# Mutating a minibinder against an archaeal restriction endonuclease

Target, a restriction endonuclease from Archaea: MDSISLYNPKILKHYKSNSQRARVLSENWCSSEMYCPSCLNEHIIHFPNNEKVKDFFCMNCRNEFQLKSSSKKFGKRVVDGEFNTLMKFLNKNKAPNFLLMHYSNDDWYIKNLFLVPKFFISPSIIEKRNPLKESARRRGWIGCNIIIEGIPDEGKINIIKNEKVINKKTVNKKWKKMFFLNDKNPYTRGWTTDVLKCIEDLSKREFTLKDIYKFKGYLKELHPKNEHIEAKIRQQLQILRDNNILKFKSRGNYSLKHFD

Starting minibinder: MSEEERKKLLKEFAKDLKLFIKVVKRLSEEQARELRELAKKVESGGKETGESLNDLAEQLRELARKIMKNNPKSGKNALDIYEIYKN

Computed backbone of the complex, before any changes:
Amino acid sequence: MDSISLYNPKILKHYKSNSQRARVLSENWCSSEMYCPSCLNEHIIHFPNNEKVKDFFCMNCRNEFQLKSSSKKFGKRVVDGEFNTLMKFLNKNKAPNFLLMHYSNDDWYIKNLFLVPKFFISPSIIEKRNPLKESARRRGWIGCNIIIEGIPDEGKINIIKNEKVINKKTVNKKWKKMFFLNDKNPYTRGWTTDVLKCIEDLSKREFTLKDIYKFKGYLKELHPKNEHIEAKIRQQLQILRDNNILKFKSRGNYSLKHFD
Amino acid sequence: MSEEERKKLLKEFAKDLKLFIKVVKRLSEEQARELRELAKKVESGGKETGESLNDLAEQLRELARKIMKNNPKSGKNALDIYEIYKN
Repeated sequence: MDSISLYNPKILKHYKSNSQRARVLSENWCSSEMYCPSCLNEHIIHFPNNEKVKDFFCMNCRNEFQLKSSSKKFGKRVVDGEFNTLMKFLNKNKAPNFLLMHYSNDDWYIKNLFLVPKFFISPSIIEKRNPLKESARRRGWIGCNIIIEGIPDEGKINIIKNEKVINKKTVNKKWKKMFFLNDKNPYTRGWTTDVLKCIEDLSKREFTLKDIYKFKGYLKELHPKNEHIEAKIRQQLQILRDNNILKFKSRGNYSLKHFD
Repeated sequence: MSEEERKKLLKEFAKDLKLFIKVVKRLSEEQARELRELAKKVESGGKETGESLNDLAEQLRELARKIMKNNPKSGKNALDIYEIYKN
């Protein structure tokens, strides 16, 4: 990755609206500068424009990516496409990885770029929007949001932060650390990621089982069919220990291995 | 080309130069000064000097060659602007 500039005078001359400019400039940048975070292949390849829920793929490892770009810093939610389409891909365990690009339309520099790996995408972070009004062109079309705020920090891997390029081996190391989630179905891995998010929200390195049990109501809202929330929490803590995310200090007492 | 079309192209050329100057962060003080002076000439339509649109575009080409020596990507971007307005 040799540049963080989207600037291209030929593209800017050809496209007049800011939204078309941003889309073409950001896609062009990804095609030329973005590597695969999974396998470190030098390039990702642009799909034809009519592909749904995916923009790029890696020829080496076959990972697929969707690019979201914004001139404003990403907030709690990111607007995505049609809800039933995304859920169909997710249920087949074929959700894409997301690249979230924050750029400036004053100087066309990338301010921030982060990756949400596909194995952090679960039903609990997909919010169904209200249906379009009957007078709208696509009456009955149902959009969705991805609830970025509900994703633990481990699922938000910085590639560019404050105009500074993060070393690609560091990005890949963070990808590999959480790759144990990849083999799980989306509902199962959603439990693990939601419990990890709750742990992070405690904002402390050491915590107790009682600390996590305070989130039972929240976890019930995310997983309404589960009748054994406390047992499920304990199961996720074991999974996180077995994958070196935390350690058991004593019965009911835990420590994160990496805390900042 | 009509005078109205020429004035429109000069206005667009000046706008493109101003954006280029704004986004190119690694110019020498001399290169930046030369680009700003060219942008002023383009804005005035070469009125004070009698320079044509093509004369002004060729001046950008020469500046792009200088930029290319130590900043190949920015030099290429400057040449791309030249290609838009040459002739």

Nothing was measured in the lab: every structure and outcome here came from computational prediction.

## K22S+N77H

K22S+N77H was predicted to impair binding severely. Binder Lys22, in helix 1, had only grazed target Asp106, while Asn77, in helix 4, had packed against target Tyr7 and Pro9. The mutant could not be placed reliably on the target. A histidine ring may have crowded that snug site, but neither mutation was tried alone.

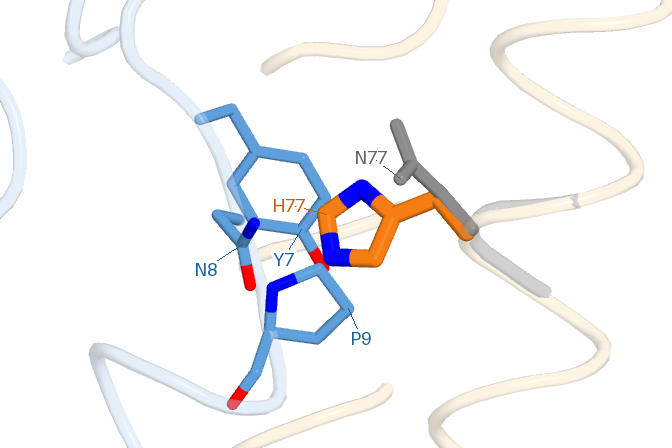
N77H overlaid on the earlier design's pose near target Tyr7, Asn8 and Pro9, with the old side chain gray, the new one orange and target residues blue. Dashes in these pictures mark polar contacts in a single prediction; some don't hold up in repeat predictions, and the text doesn't count them.

## K22Y+N77W

With K22Y+N77W, affinity was expected to fall sharply, and no dependable binding position emerged. Like the previous pair, this one removed the binder's positive charge near target Asp106 and put a ring where Asn77 had met target Tyr7 and Pro9. Either change could have been responsible.

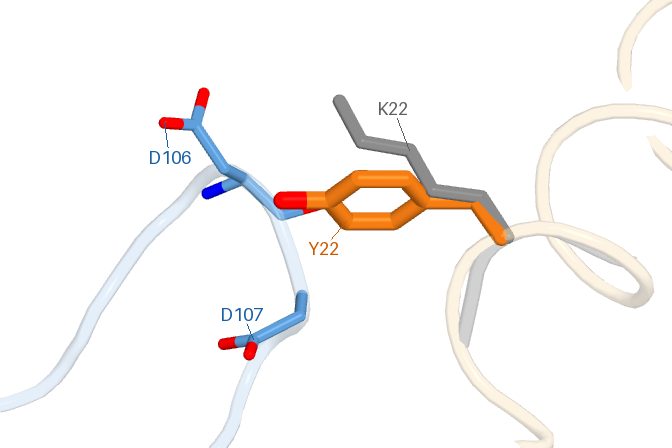
K22Y overlaid on the earlier design's pose, beside target Asp106 and Asp107.

## I81Y

I81Y was predicted to impair binding greatly. Ile81, in binder helix 4, had rested on target Pro9, a compact contact between nonpolar side chains. The mutant's placement was uncertain, possibly because the longer tyrosine did not fit.

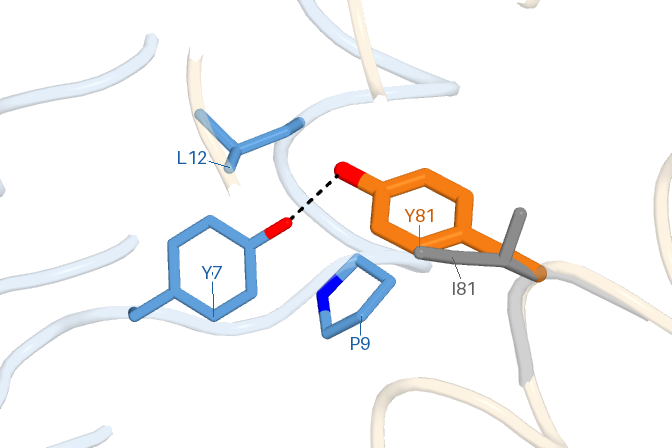
I81Y with target Tyr7, Pro9 and Leu12.

## I84V+Y85R

A large loss of affinity was expected from I84V+Y85R. At the end of binder helix 4, Ile84 had packed against target Lys13 and Tyr85 had hydrogen-bonded to it. No trustworthy complex was obtained. Valine's shorter reach, or repulsion between arginine and the lysine, might explain the loss.

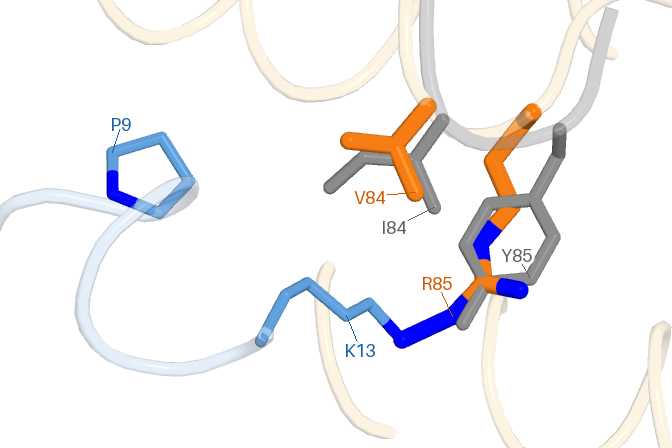
I84V+Y85R with target Pro9 and Lys13.

## E12F

E12F was expected to reduce affinity. Glu12, in binder helix 1, had formed a salt bridge with target Lys13, which phenylalanine only brushed. The uncharged ring apparently offered too little to replace the charge pairing.

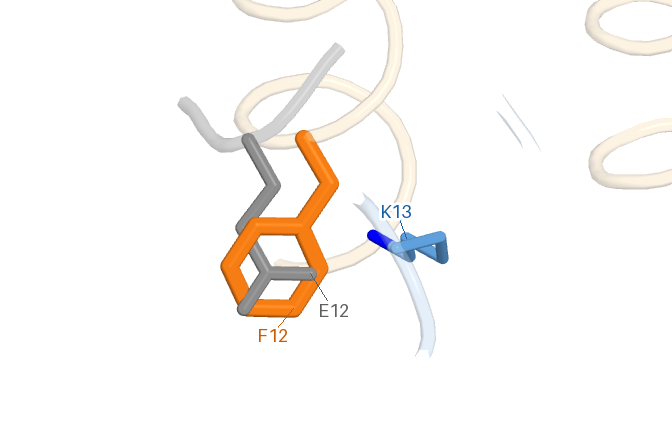
E12F beside target Lys13.

## F20Q

For F20Q, the prediction was severely impaired binding. Phe20, in binder helix 1, had packed against target Tyr7, and the mutant had no reliable placement. Polar glutamine was probably a poor substitute for the broad nonpolar face of a ring.

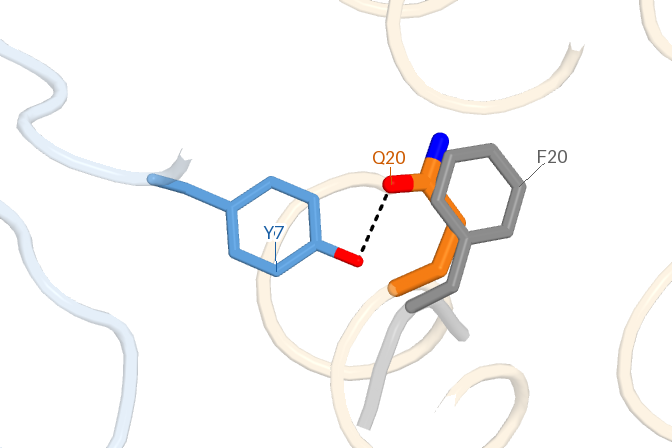
F20Q beside target Tyr7.

## A39L+D55E

A39L+D55E was predicted to improve binding and became the working design. Neither binder position, 39 in helix 2 or 55 in helix 3, touched the target consistently before or after, so contacts did not explain the gain. Leucine can add internal packing and glutamate suits helices better than aspartate, so either may have steadied the fold.

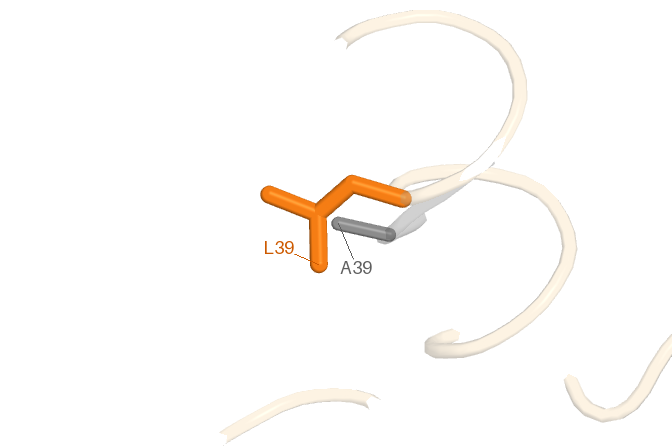
A39L, with no target residue close enough to show.

## S52T

Added to that design, S52T was expected to enhance affinity and was carried forward. This binder loop position made no lasting target contact as serine or threonine, yet the contacts of helix 1 changed. Binder Arg26 gained salt bridges to target Asp107 and Glu163 and packed against target Tyr109. Meanwhile, binder Val23 lost its packing on target Asp107, and binder Lys25 its packing on target Tyr109.

Arginine suits such a patch, since it can pair with acids while lying against a ring. The new contacts plausibly supplied the gain, though how the loop brought them about was unclear.

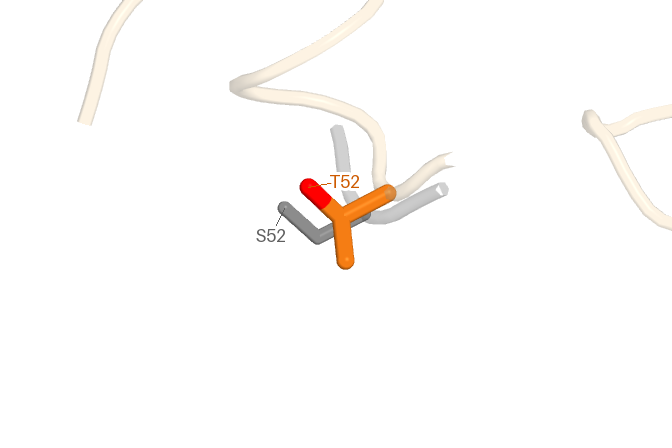
S52T, with no target residue near enough to draw.

## R33E+T49S

R33E+T49S left predicted binding about the same, and the working design stood. Binder position 33, in helix 2, and position 49, in a loop, had no persistent target contacts in either form, which may be why even a charge reversal was tolerated.

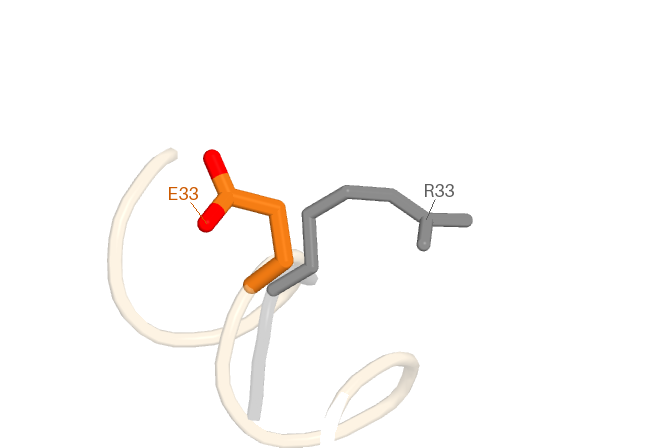
R33E, with no target residue in close range.

## L27I+R33E

Little change in affinity was expected from L27I+R33E, which was not kept. Leu27, in binder helix 1, had skimmed target Tyr109, and isoleucine lost that touch, while binder position 33 again made no stable contact. The marginal leucine contact seemed dispensable.

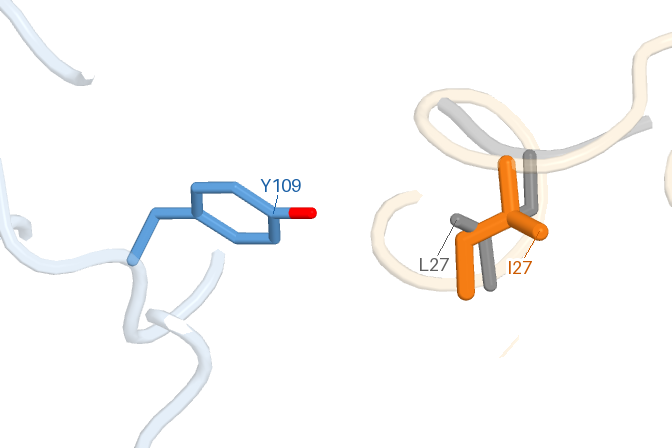
L27I near target Tyr109.

## E48S

E48S was predicted to impair binding. Neither side chain at this binder loop position engaged the target steadily, but helix 1 partly reverted to its earlier contacts. Binder Arg26 lost its salt bridge to target Asp107 and its packing on target Tyr109, and binder Leu19 came away from target Trp108. Binder Val23 and Lys25 regained their packing on target Asp107 and Tyr109, respectively. The loop thus appeared to influence the interface indirectly.

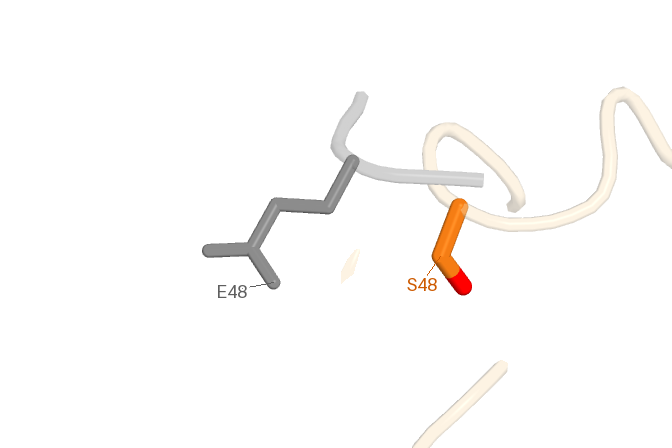
E48S, with no target residue close enough to appear.

## D80W

Affinity was expected to drop with D80W. Asp80, in binder helix 4, had both packed against target Lys10 and formed a salt bridge with it. Tryptophan spread across target Pro9, Lys10 and Lys13, but the wider contact apparently did not make up for the lost charge.

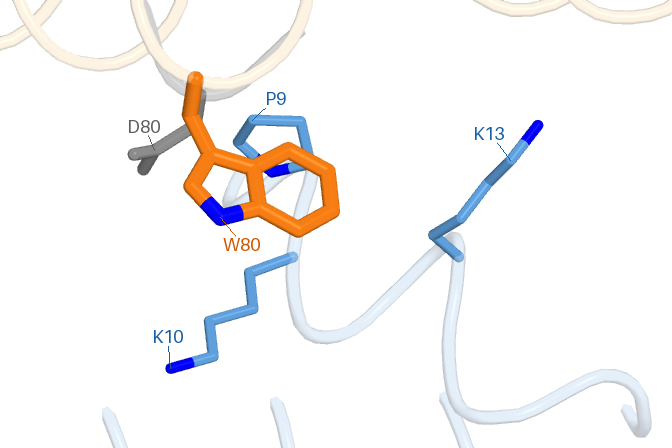
D80W with target Pro9, Lys10 and Lys13.

## D80Y

D80Y was predicted to impair binding severely. The binder's tyrosine packed against target Pro9 and Lys10 but, like tryptophan, gave up the salt bridge. Helix 1 also reverted as in E48S, with binder Arg26 losing target Asp107 and Tyr109, and binder Leu19 losing target Trp108. These further losses may explain why tyrosine fared worse than tryptophan.

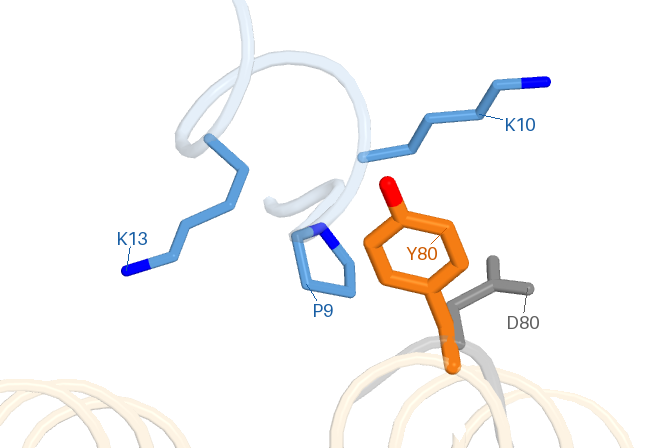
D80Y with target Pro9, Lys10 and Lys13.

## F20T+V23W

F20T+V23W was expected to reduce affinity drastically. In binder helix 1, Phe20 had packed against target Tyr7, and Val23 against target Tyr7 and Tyr109. The mutant could not be positioned with confidence. As with F20Q, losing the phenyl ring was a likely cause, though tryptophan may also have crowded valine's space.

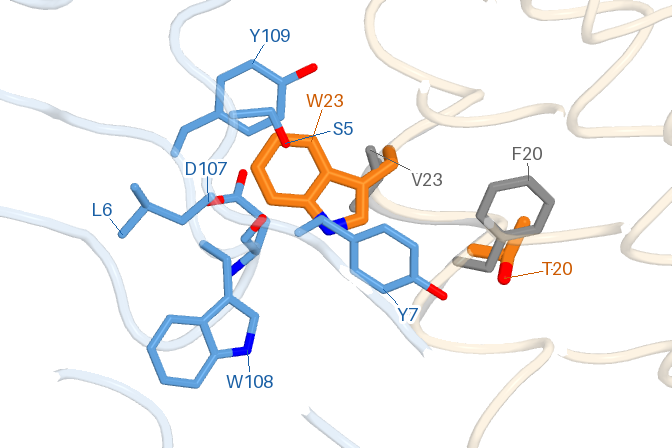
F20T+V23W overlaid on the earlier design's pose, with target Ser5, Leu6, Tyr7, Asp107, Trp108 and Tyr109.

## K73E

Predicted binding was essentially unchanged by K73E, so the working design kept lysine. Lys73, in binder helix 4, had hydrogen-bonded to target Ser3 and the backbone of target Ser5. Glutamate retained only the Ser3 bond. A serine hydroxyl can donate or accept hydrogen bonds, which may explain why either charge served.

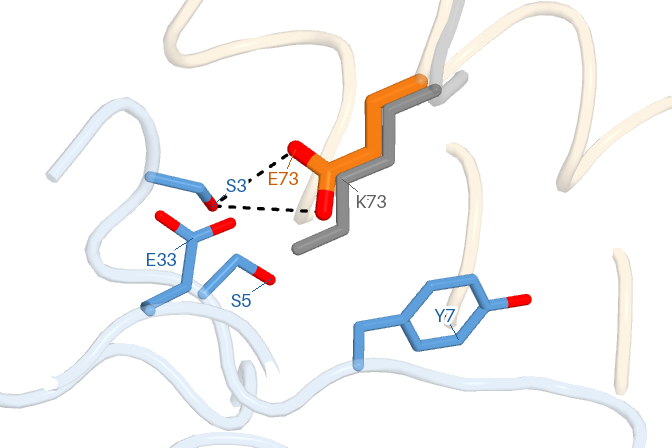
K73E with target Ser3, Ser5, Tyr7 and Glu33.

## N71S+K73E

N71S+K73E was likewise expected to leave affinity much as it was, and was not adopted. Binder Glu73 again held target Ser3 without the Ser5 backbone bond. Position 71, in a binder loop, had no regular target contact as asparagine or serine.

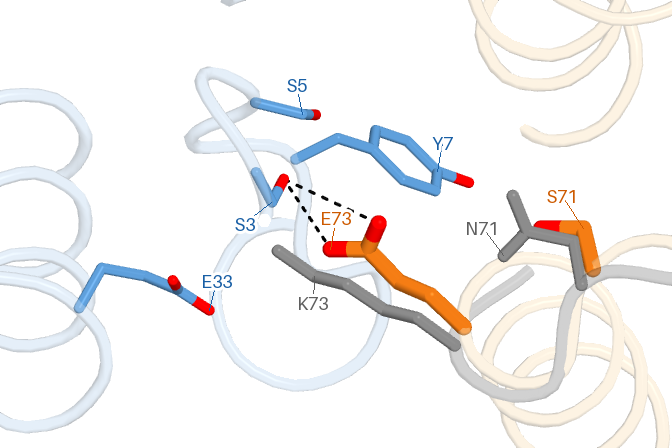
N71S+K73E with target Ser3, Ser5, Tyr7 and Glu33.

## The final design

The best design carried A39L+S52T+D55E: MSEEERKKLLKEFAKDLKLFIKVVKRLSEEQARELRELLKKVESGGKETGETLNELAEQLRELARKIMKNNPKSGKNALDIYEIYKN

It was predicted to bind far better than the starting minibinder, with a confidently modelled interface, although none of its mutated residues made steady contact with the target.

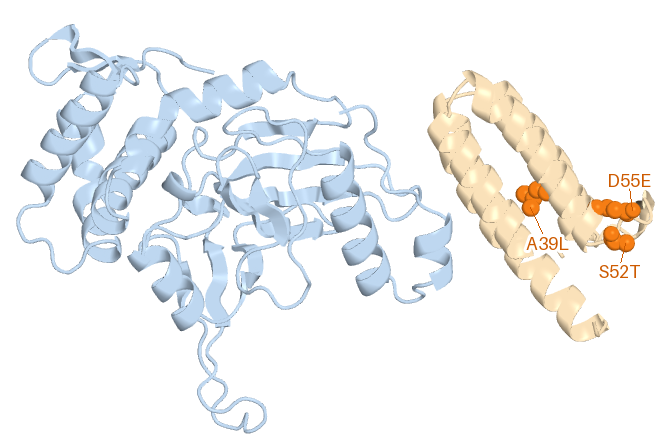
The final complex, with the target pale blue, the binder pale orange and the side chains that differ from the start as orange spheres.

## What this target wants from a binder

The predictions favored an interface carried by binder helices 1 and 4, with close packing on target Tyr7 and Pro9. Binder Leu19, Phe20 and Val23 covered the tyrosine, Ile81 met the proline, and Asn77 touched both. The best-supported choices were a nonpolar ring at 20 and a compact aliphatic side chain at 81. Small residues at 23 and 77 also looked prudent, though these were changed only in pairs.

Around that center, the predictions favored complementary charges. Binder Glu12 and Asp16 paired with target Lys13, which binder Ile84 and Tyr85 also contacted, and binder Asp80 paired with target Lys10. On the acidic side, binder Lys22 paired with target Asp106, and binder Arg26 with target Asp107 and Glu163. Binder position 73 accepted either lysine or glutamate.

The changes to avoid, by these predictions, were trading salt-bridging acids for aromatic rings, making position 20 polar and adding bulk near target Pro9. Away from the interface, the models favored the Leu39 and Glu55 pair, along with Glu48 and Thr52 in the binder loop, which seemed to help Arg26 engage the target.